Substitutions in a minibinder against an Actinomadura nuclear transport factor 2 family protein

The starting design is a 65-residue minibinder with three helices, set against a nuclear transport factor 2 family protein from Actinomadura.

Target: MIAIRRRVAAQLCLPGTIGIALLLTGCDAEGRTATLPSAQTMPPTSPPADDDAATTAYTNVVAQLDTADSLPEGTRKQELSRFMSDPQLSRVLNRVEELKAENLTSYGNSIPHVQSVHVDGNKAILHDCLDASNAGLQNSRTHKKVNRGLKEEGVKAHLSKGSDGQWRVVKIISLGEGC

Starting binder: QTEEEEEELLRMYRQQLKSSRIGRLNEGDEDDLDEEDRQEIIRNQRRFLKRKASGEDEDEEEEEQ

The predicted pose of the binder on its target:
Amino acid sequence: MIAIRRRVAAQLCLPGTIGIALLLTGCDAEGRTATLPSAQTMPPTSPPADDDAATTAYTNVVAQLDTADSLPEGTRKQELSRFMSDPQLSRVLNRVEELKAENLTSYGNSIPHVQSVHVDGNKAILHDCLDASNAGLQNSRTHKKVNRGLKEEGVKAHLSKGSDGQWRVVKIISLGEGC
Amino acid sequence: QTEEEEEELLRMYRQQLKSSRIGRLNEGDEDDLDEEDRQEIIRNQRRFLKRKASGEDEDEEEEEQ
């Protein structure tokens, strides 16, 4: 009797579910995921996401370079370290101190025109055609402009993705005028 | 010689850095340039001069800085 009850219960579950459970491994069709194989053909993941993240990190650095000397001294390093690492970080911090000693502040904004991004694992190389023609340095007291940037400055940036998953600019190199 | 050309191109580059937004933040960065980056600078300067000579000569009476 007990064995019959167990057999009956097992059979009640077995026939229906197992036969259809193999169709339930229609999870293979797990329609959701299977019907989303476009998600698999959609590599929204690795290359495009990293390209976008590296590009965004670079464009944030360009904006930070335009305003780094306006950041509060007590928090400047920590704020900039979100976007850049050494040697770039140290160079910017040193330059801000030089600007202060020379009574200079930044004016205007640089406009990046990213030409290419190549991501290889946790490293990236980016080329930009930077328009800084409306940006430069001014006297900090009078706001008289003392210089102006190049209209077309070739820029090469080296980026690295940290263990925290964040892309940071490690080094920016001017290639001089022209793109 | 080629070395003389490269030195002239690097002198032009240094002059351009005075107007460079990036260069003004990277003073002394020439010491950090590896040879690949240095050669890329030289190639970019050659390309720029070639473009200027063939494509943008109409503005050459005005010094472009």
């Amino acid at each position: 009797m007990i064995a019959i009850r167990r057999r009956v219960a097992a059979q009640l579950c077995l026939p229906g579910t197992i036969g259809i459970a193999l169709l339930l491994t229609g999870c293979d069709a797990e329609g959701r995921t299977a019907t989303l194989p476009s998600a698999q053909t959609m590599p929204p993941t690795s290359p495009p996401a990293d390209d976008d993240a590296a590009t965004t990190a670079y464009t944030n650095v360009v904006a930070q370079l335009d305003t780094a000397d306006s950041l509060p001294e007590g928090t400047r390093k920590q704020e900039l370290s979100r976007f850049m690492s050494d040697p770039q970080l140290s160079r910017v911090l040193n330059r801000v101190e030089e600007l202060k000693a020379e009574n200079l502040t930044s004016y205007g904004n640089s406009i990046p025109h990213v030409q290419s991004v190549h991501v290889d694992g946790n490293k990236a190389i980016l080329h930009d055609c930077l328009d800084a023609s409306n940006a430069g340095l001014q006297n900090s007291r009078t706001h008289k402009k003392v210089n102006r940037g190049l209209k077309e400055e070739g820029v090469k940036a080296h980026l690295s993705k940290g263990s925290d998953g964040q892309w940071r600019v490690v080094k920016i190199i001017s290639l001089g005028e022209g793109c | 010689q080629t070395e003389e050309e490269e030195e002239e191109l690097l002198r032009m580059y240094r002059q351009q850095l005075k107007s460079s937004r990036i260069g003004r933040l990277n003073e002394g960065d020439e010491d950090d340039l590896d040879e690949e980056d240095r050669q890329e600078i030289i190639r970019n300067q050659r390309r720029f001069l070639k473009r200027k000579a063939s494509g943008e000569d109409e503005d050459e009476e005005e010094e472009e800085q």

The structures and effects on binding all come from prediction, so treat them as plausible estimates rather than measurements.

Binder helices 1 and 3 meet the target's last strand and tail, where Tyr13, Gln16, Asn44 and Gln45 hydrogen bond to the backbone of target residues Ser174 to Gly178. On helix 2, Arg21 pairs with target Asp66, and Ile22 rests against target Leu130, Glu153, Ile172 and Ser174. Further along, Glu27, Asp32, Asp37 and Glu40 form salt bridges with the target's Arg95, Arg91, Lys156 and Lys171. Each trial modifies the best design so far, called the baseline. Residues belong to the binder unless identified as the target's.

1. Relative to the baseline, Asp29Glu + Phe48Tyr is predicted to give an equivalent binder. Loop position 29 makes no lasting contact with either acid in place. On helix 3, Tyr48 keeps the ring against target Glu177 and Gly178 and adds a hydrogen bond to Glu177. That bond may do little more than replace one to water. The starting design stays.

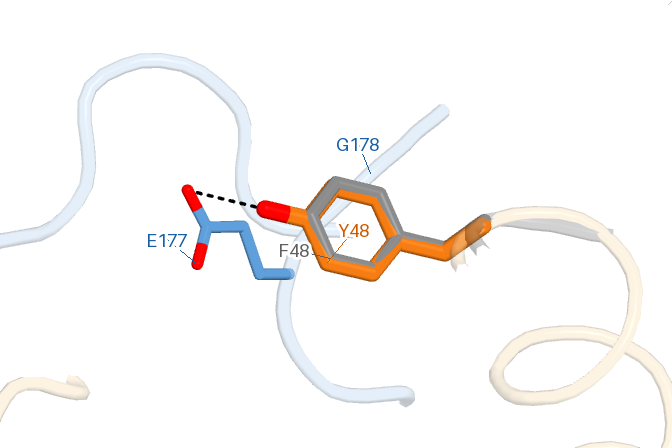
Phe48Tyr beside target Glu177 and Gly178, with the old side chain gray, the new one orange and target residues blue. Each close-up shows one of several predicted models, with close polar atoms joined by dashes; a bond that most other predictions lack is treated as absent in the text.

2. Predicted binding after Ile22Val + Glu36Met + Glu40Asp is on par with that of the baseline. The smaller Val22 loses the contacts of isoleucine, and neighboring Ser20 and Arg21 each lose a hydrogen bond. On helix 3, Asp40 keeps the salt bridge to target Lys156 but no longer reaches target His127 or Leu175, while position 36 stays peripheral. The contacts do not explain why these losses are tolerated, and nothing is carried forward.

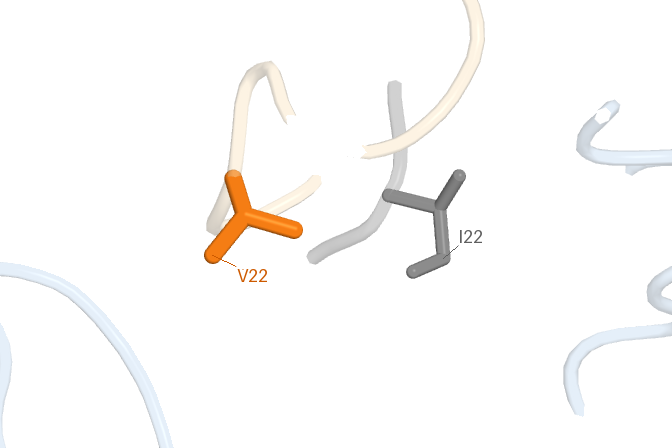
Ile22Val, with the old binder overlaid on the new pose and no target residue near enough to draw.

3. Following Tyr13Phe + Leu17Phe + Ile22Trp, the target is expected to be bound worse than by the baseline. Phe13 lacks the hydroxyl that bonded to the backbone of target Ser174, although Phe17 gains contact with target Leu150, Glu153 and Ser174. Trp22 leaves the isoleucine's site for target Leu65, the binder shifts, and Ser20 and Arg21 lose their hydrogen bonds to target Glu153. The indole may be too bulky for that site, but its effect is not isolated. The set is dropped.

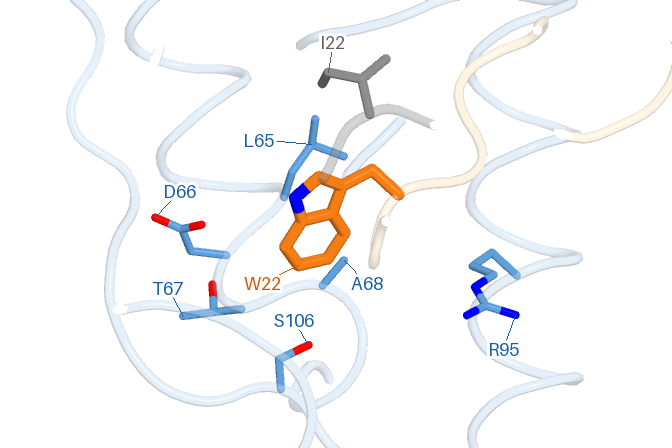
Ile22Trp near target Leu65, Asp66 and Arg95, with the old binder overlaid on the new pose.

4. Compared with the baseline, Ser19Val + Arg21Phe + Arg51Phe yields an equivalent binder in the prediction. Val19 still touches target Leu150 but loses the backbone hydrogen bond to it. Phe21 trades arginine's polar contacts, including the salt bridge to target Asp66, for nonpolar contact with target Leu65, and position 51 loses a marginal contact. A new salt bridge from Asp29 to target Arg91 may partly compensate. The baseline is unchanged.

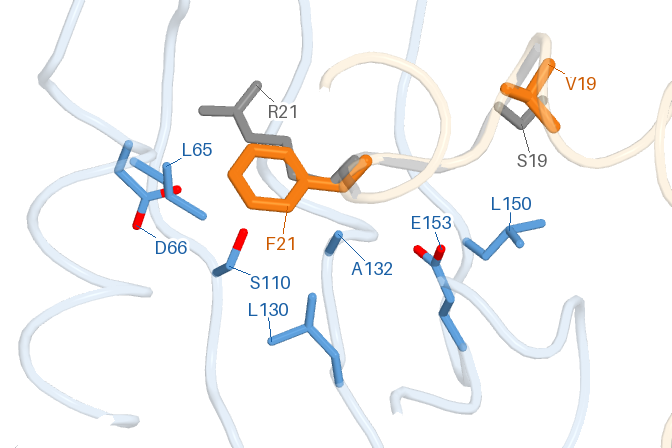
Arg21Phe and Ser19Val, with target Leu65, Asp66, Leu150 and Glu153.

5. Computed binding after Gln16Glu + Glu27Asp + Glu40Lys is far worse than that of the baseline. Glu16 cannot donate glutamine's hydrogen bond to the backbone of target Glu177, and the shorter Asp27 loses the salt bridge to target Arg95. Lys40 puts a positive charge where an acid engaged target Lys156 and His127. Both links disappear, and the binder repositions. Since aspartate was tolerated at 40, charge reversal is a plausible contributor. None of the three is kept.

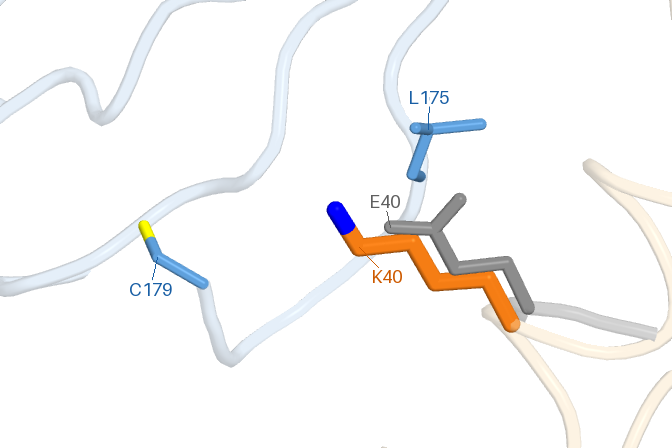
Glu40Lys near target Leu175 and Cys179, with the old binder overlaid on the new pose.

6. Following Ser19Arg + Arg21Tyr + Glu27Lys, the target is predicted to be bound better than by the baseline. Tyr21 replaces the salt bridge to target Asp66 with hydrogen bonds and lays its ring against target Ser110, Leu130, Ala132 and Ala135. A ring with a polar tip seems suited to this mixed surface, though it cannot take sole credit. Arg19 stays on target Leu150 without the backbone bond, and Lys27 now faces a like charge in target Arg95, so neither looks obviously helpful. All three enter the baseline.

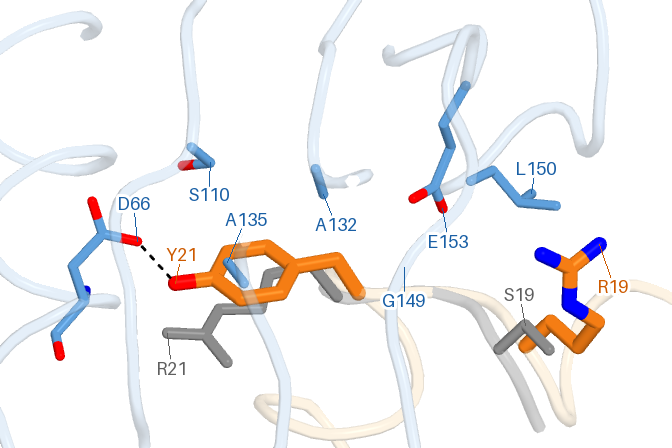
Arg21Tyr and Ser19Arg, with target Asp66, Ser110, Ala132, Ala135 and Leu150.

7. Relative to this baseline, Arg24Asn + Asn44His makes a better predicted binder. On helix 2, Asn24 keeps the backbone bond to target Arg95 and the contact with target Leu137, but lets go of target Asn147. On helix 3, His44 still leans on target Leu175, while its hydrogen bonding moves from that residue to the backbone of target Glu177 and Gly178. The imidazole may reach the tail more comfortably than the amide does. Both substitutions are carried forward.

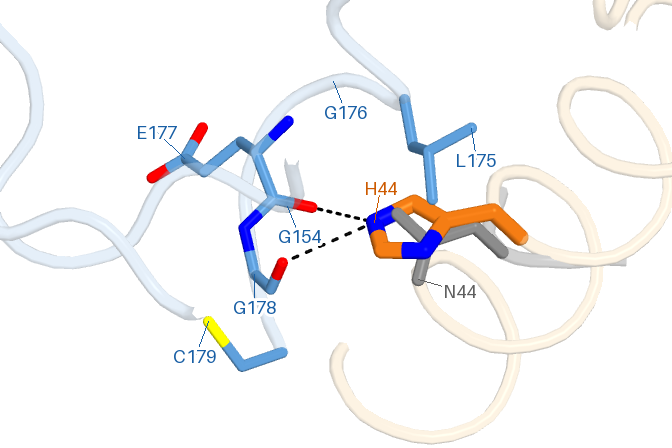
Asn44His alongside the target stretch from Leu175 to Cys179.

8. Modelled binding after Ile22Leu + Leu33Glu + Arg51Lys is worse than that of the baseline. Leu22 touches the same target residues as isoleucine, and position 51 still only grazes target Cys179. In the loop, Glu33 largely gives up leucine's contact with target Ile173, and adjacent Asp32 loses its salt bridge to target Arg91. Another charge in this acidic loop may unsettle it, although altered branching at 22 could also matter. The set is discarded.

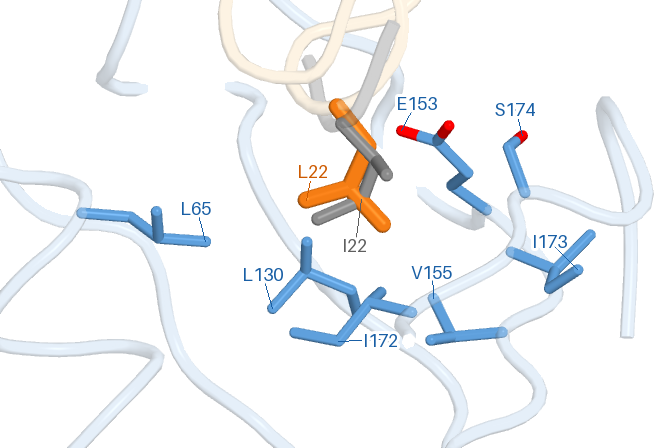
Ile22Leu among target Leu130, Glu153, Val155, Ile172 and Ser174.

9. Following Leu17Phe + Leu33Val, the target is expected to be held less well than by the baseline. On helix 1, Phe17 this time merely brushes target Ser174, as leucine did. The shorter Val33 falls out of contact with target Ile173, and Gln16 no longer rests against target Glu177. Lost packing and a large ring with little to cover are both possible causes. The baseline stands.

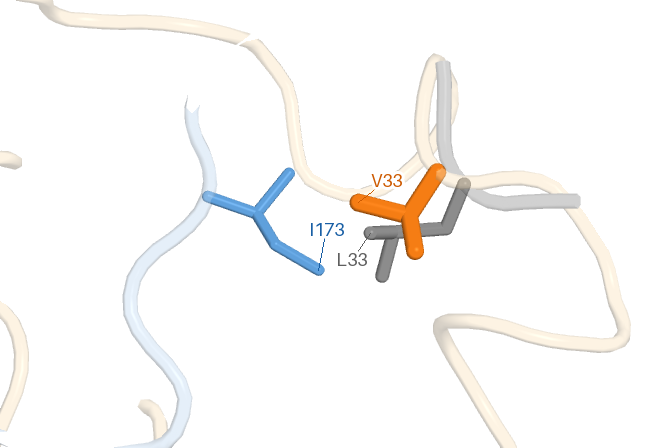
Leu33Val next to target Ile173.

10. Against the baseline, Gly23Ser + Asn26Val is predicted to make a better binder. Ser23 adds only a glancing contact with target Arg95. In the loop after helix 2, Val26 exchanges hydrogen bonds to target Gln88 and the Ile172 backbone for packing against target Leu65 and Arg91. A nonpolar group costs less to take out of water than an amide, which may favor the exchange. Arg19 also regains the backbone bond to target Leu150, and Asn24 bonds to target Asn147. Both substitutions join the baseline.

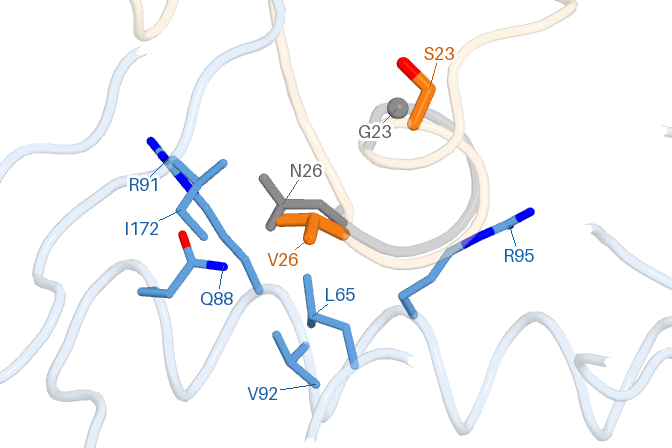
Asn26Val and Gly23Ser, with target Leu65, Gln88, Arg91, Arg95 and Ile172.

11. Predicted binding after Arg19Lys + Phe48Tyr matches that of the baseline. Lys19 preserves the charge and the contact with target Leu150, but not the backbone bond. Tyr48 again hydrogen bonds to target Glu177, while losing contact with target Gly178. These small changes may cancel or simply matter little, and neither is kept.

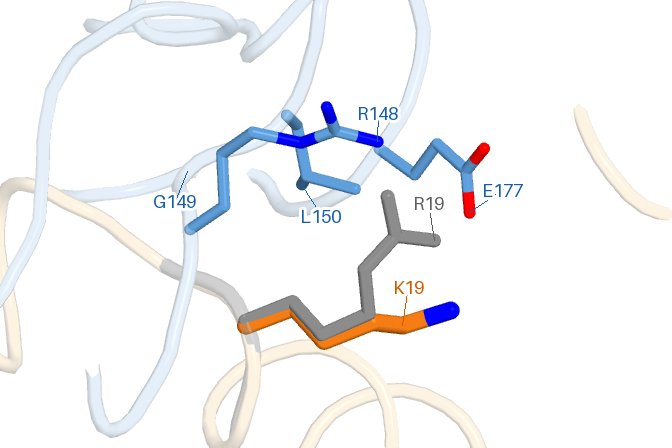
Arg19Lys near target Arg148, Gly149, Leu150 and Glu177.

12. Following Lys27Asn + His44Ile, the target is predicted to be bound worse than by the baseline. In this baseline, Lys27 lies along a target helix, with a backbone bond to its Arg91 and a salt bridge to its Glu98. Asn27 loses the first and reduces the second to a hydrogen bond. Ile44 still contacts target Leu175, but its side chain cannot bond to the tail. New bonds from Gln45 and Arg47 to that tail apparently do not make up for the losses, and the pair is dropped.

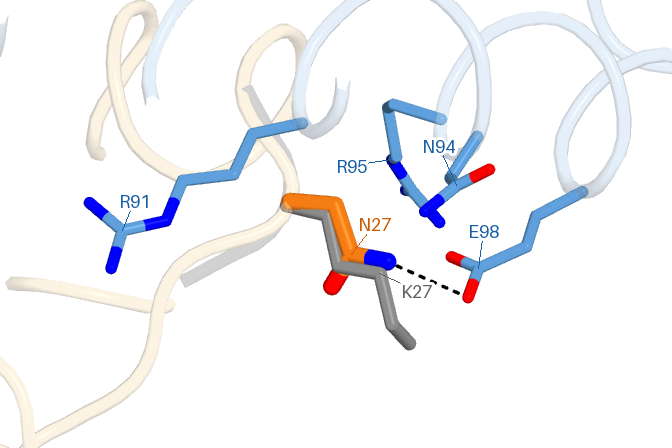
Lys27Asn facing target Arg91, Asn94, Arg95 and Glu98.

13. Relative to the baseline, Asn24Trp + His44Asn + Phe48Tyr is computed to give an equivalent binder. Trp24 spreads over target Gly136, Leu137 and Asn147 to Gly149, but gives up the hydrogen bond to Asn147. Asn44 bonds to the backbone of target Leu175 instead of the tail, and Tyr48 touches only target Glu177. The broader indole surface may offset losses elsewhere. The baseline is retained.

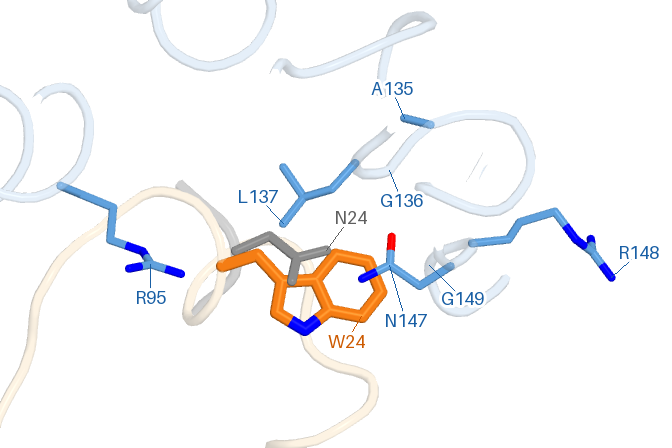
Asn24Trp with target Arg95, Gly136, Leu137 and Asn147 to Gly149.

14. Modelled binding after Tyr13Gly + Asn24Leu + Phe48Tyr is far worse than that of the baseline. Gly13 loses both the hydrogen bond to target Ser174 and the ring's packing along target Ser174 to Gly176, and glycine may also loosen helix 1. Gln16, Arg19 and Gln45 lose contacts too. Leu24 stays against target Leu137 and Asn147, though without the bond to the latter, and Tyr48 has been tolerated before. Removal of Tyr13 is therefore the leading suspect, though not tested alone. Nothing is kept.

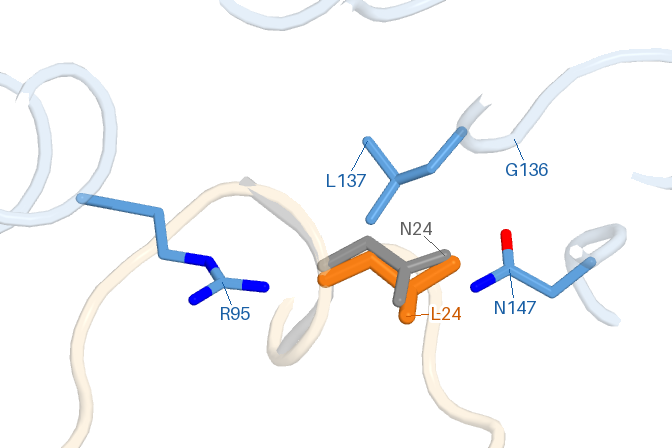
Asn24Leu with target Arg95, Gly136, Leu137 and Asn147.

15. Following Tyr13Phe + Tyr21Trp + Asp37His, the target is expected to be bound more weakly than by the baseline. Phe13 again keeps its packing but loses the hydrogen bond. Trp21 appears to fit, bonding to target Asp66 and Ser110. On helix 3, His37 touches target Ile173 but forfeits aspartate's salt bridges to target Lys156 and Lys171 and its bond to target His158. Asp34 also parts from target Lys171. These polar losses probably outweigh the added packing, and the baseline stays.

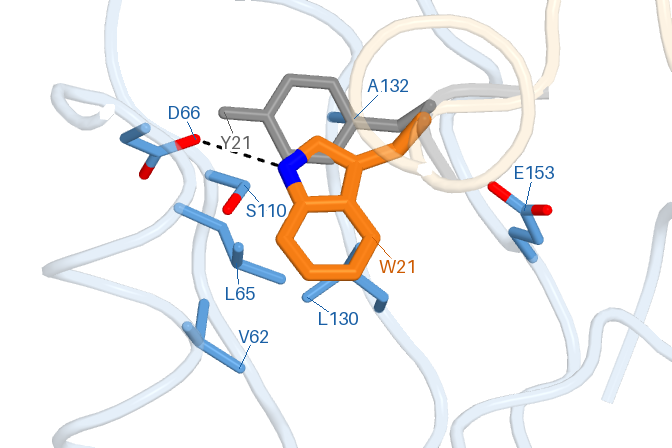
Tyr21Trp among target Val62, Leu65, Asp66, Ser110 and Leu130.

16. Compared with the baseline, Leu25Met + Leu33Ile makes an equally good predicted binder. On helix 2, flexible Met25 keeps contact with target Leu65 and extends to target Ser106, while Ile33 loses contact with target Ile173. Either methionine compensates, or that loop contact is less important than trials 8 and 9 suggest. Neither substitution is adopted.

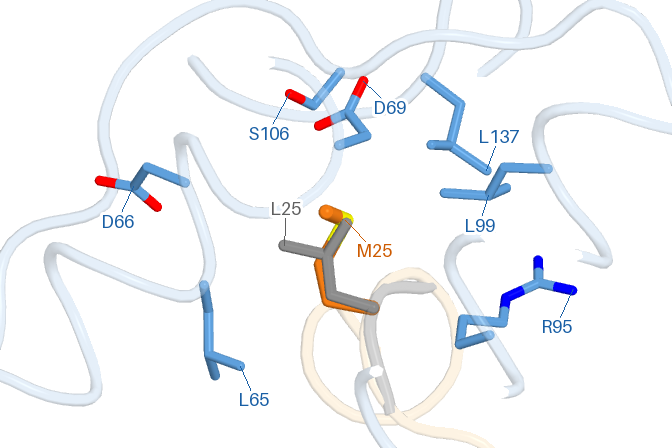
Leu25Met near target Leu65, Arg95, Leu99 and Ser106.

17. Predicted binding after Lys18Met + Tyr21Ala + Lys27Arg is level with that of the baseline. Met18 on helix 1 only skims target Asn147, and Arg27 preserves the backbone bond to target Arg91 and the salt bridge to target Glu98. Ala21 loses every contact of the tyrosine side chain, keeping just the backbone bond to target Glu153. The contacts show no clear compensation, which cautions against crediting trial 6 to the ring alone. The baseline remains.

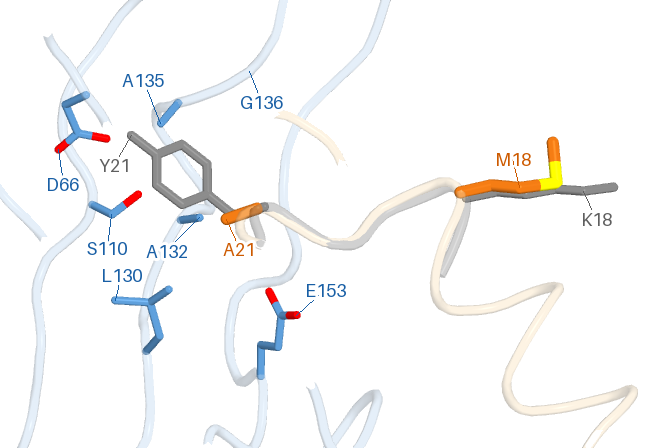
Tyr21Ala and Lys18Met, with target Asp66, Ser110, Leu130 and Glu153.

The best design overall comes from trial 10 and carries Ser19Arg + Arg21Tyr + Gly23Ser + Arg24Asn + Asn26Val + Glu27Lys + Asn44His. It is predicted to bind far better than the start, with a confidently modelled interface.

Final binder: QTEEEEEELLRMYRQQLKRSYISNLVKGDEDDLDEEDRQEIIRHQRRFLKRKASGEDEDEEEEEQ

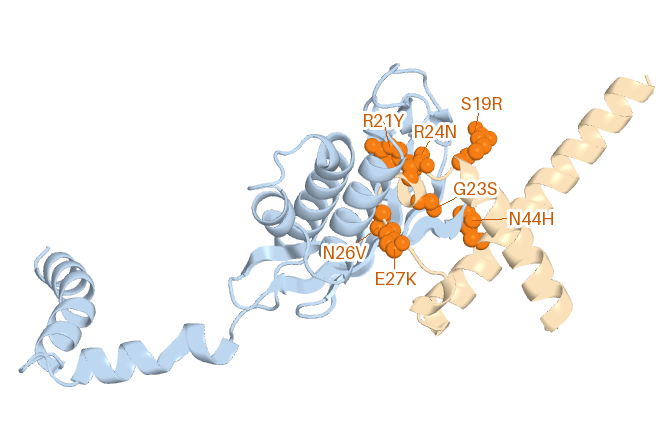
The final complex, with the target pale blue, the binder pale orange and side chains that differ from the start as orange spheres.

So what does this target want? Since the substitutions came in groups, preferences at single positions are inferences. Along the target's last strand and tail, the predictions favor side chains that both pack and hydrogen bond to backbone: Tyr13, Gln16 and His44, with asparagine a possible alternative at 44. They also favor acids at 37 and 40, opposite the target's Lys156 and Lys171 patch.

Around helix 2, the favored arrangement has isoleucine at 22 (valine is tolerated), leucine or methionine at 25, a small nonpolar valine at 26, and lysine or arginine at 27 to reach target Glu98. Leucine remains the safest choice at 33. Tyr21 and Asn24 fit well but appear replaceable, and tyrosine at 48 shows no evident advantage over phenylalanine.

The predictions disfavor combinations that remove the ring or hydroxyl of Tyr13, take the negative charge from 37 or 40, or place glutamate at 16, phenylalanine at 17, tryptophan or leucine at 22, asparagine at 27, glutamate or valine at 33, or isoleucine at 44.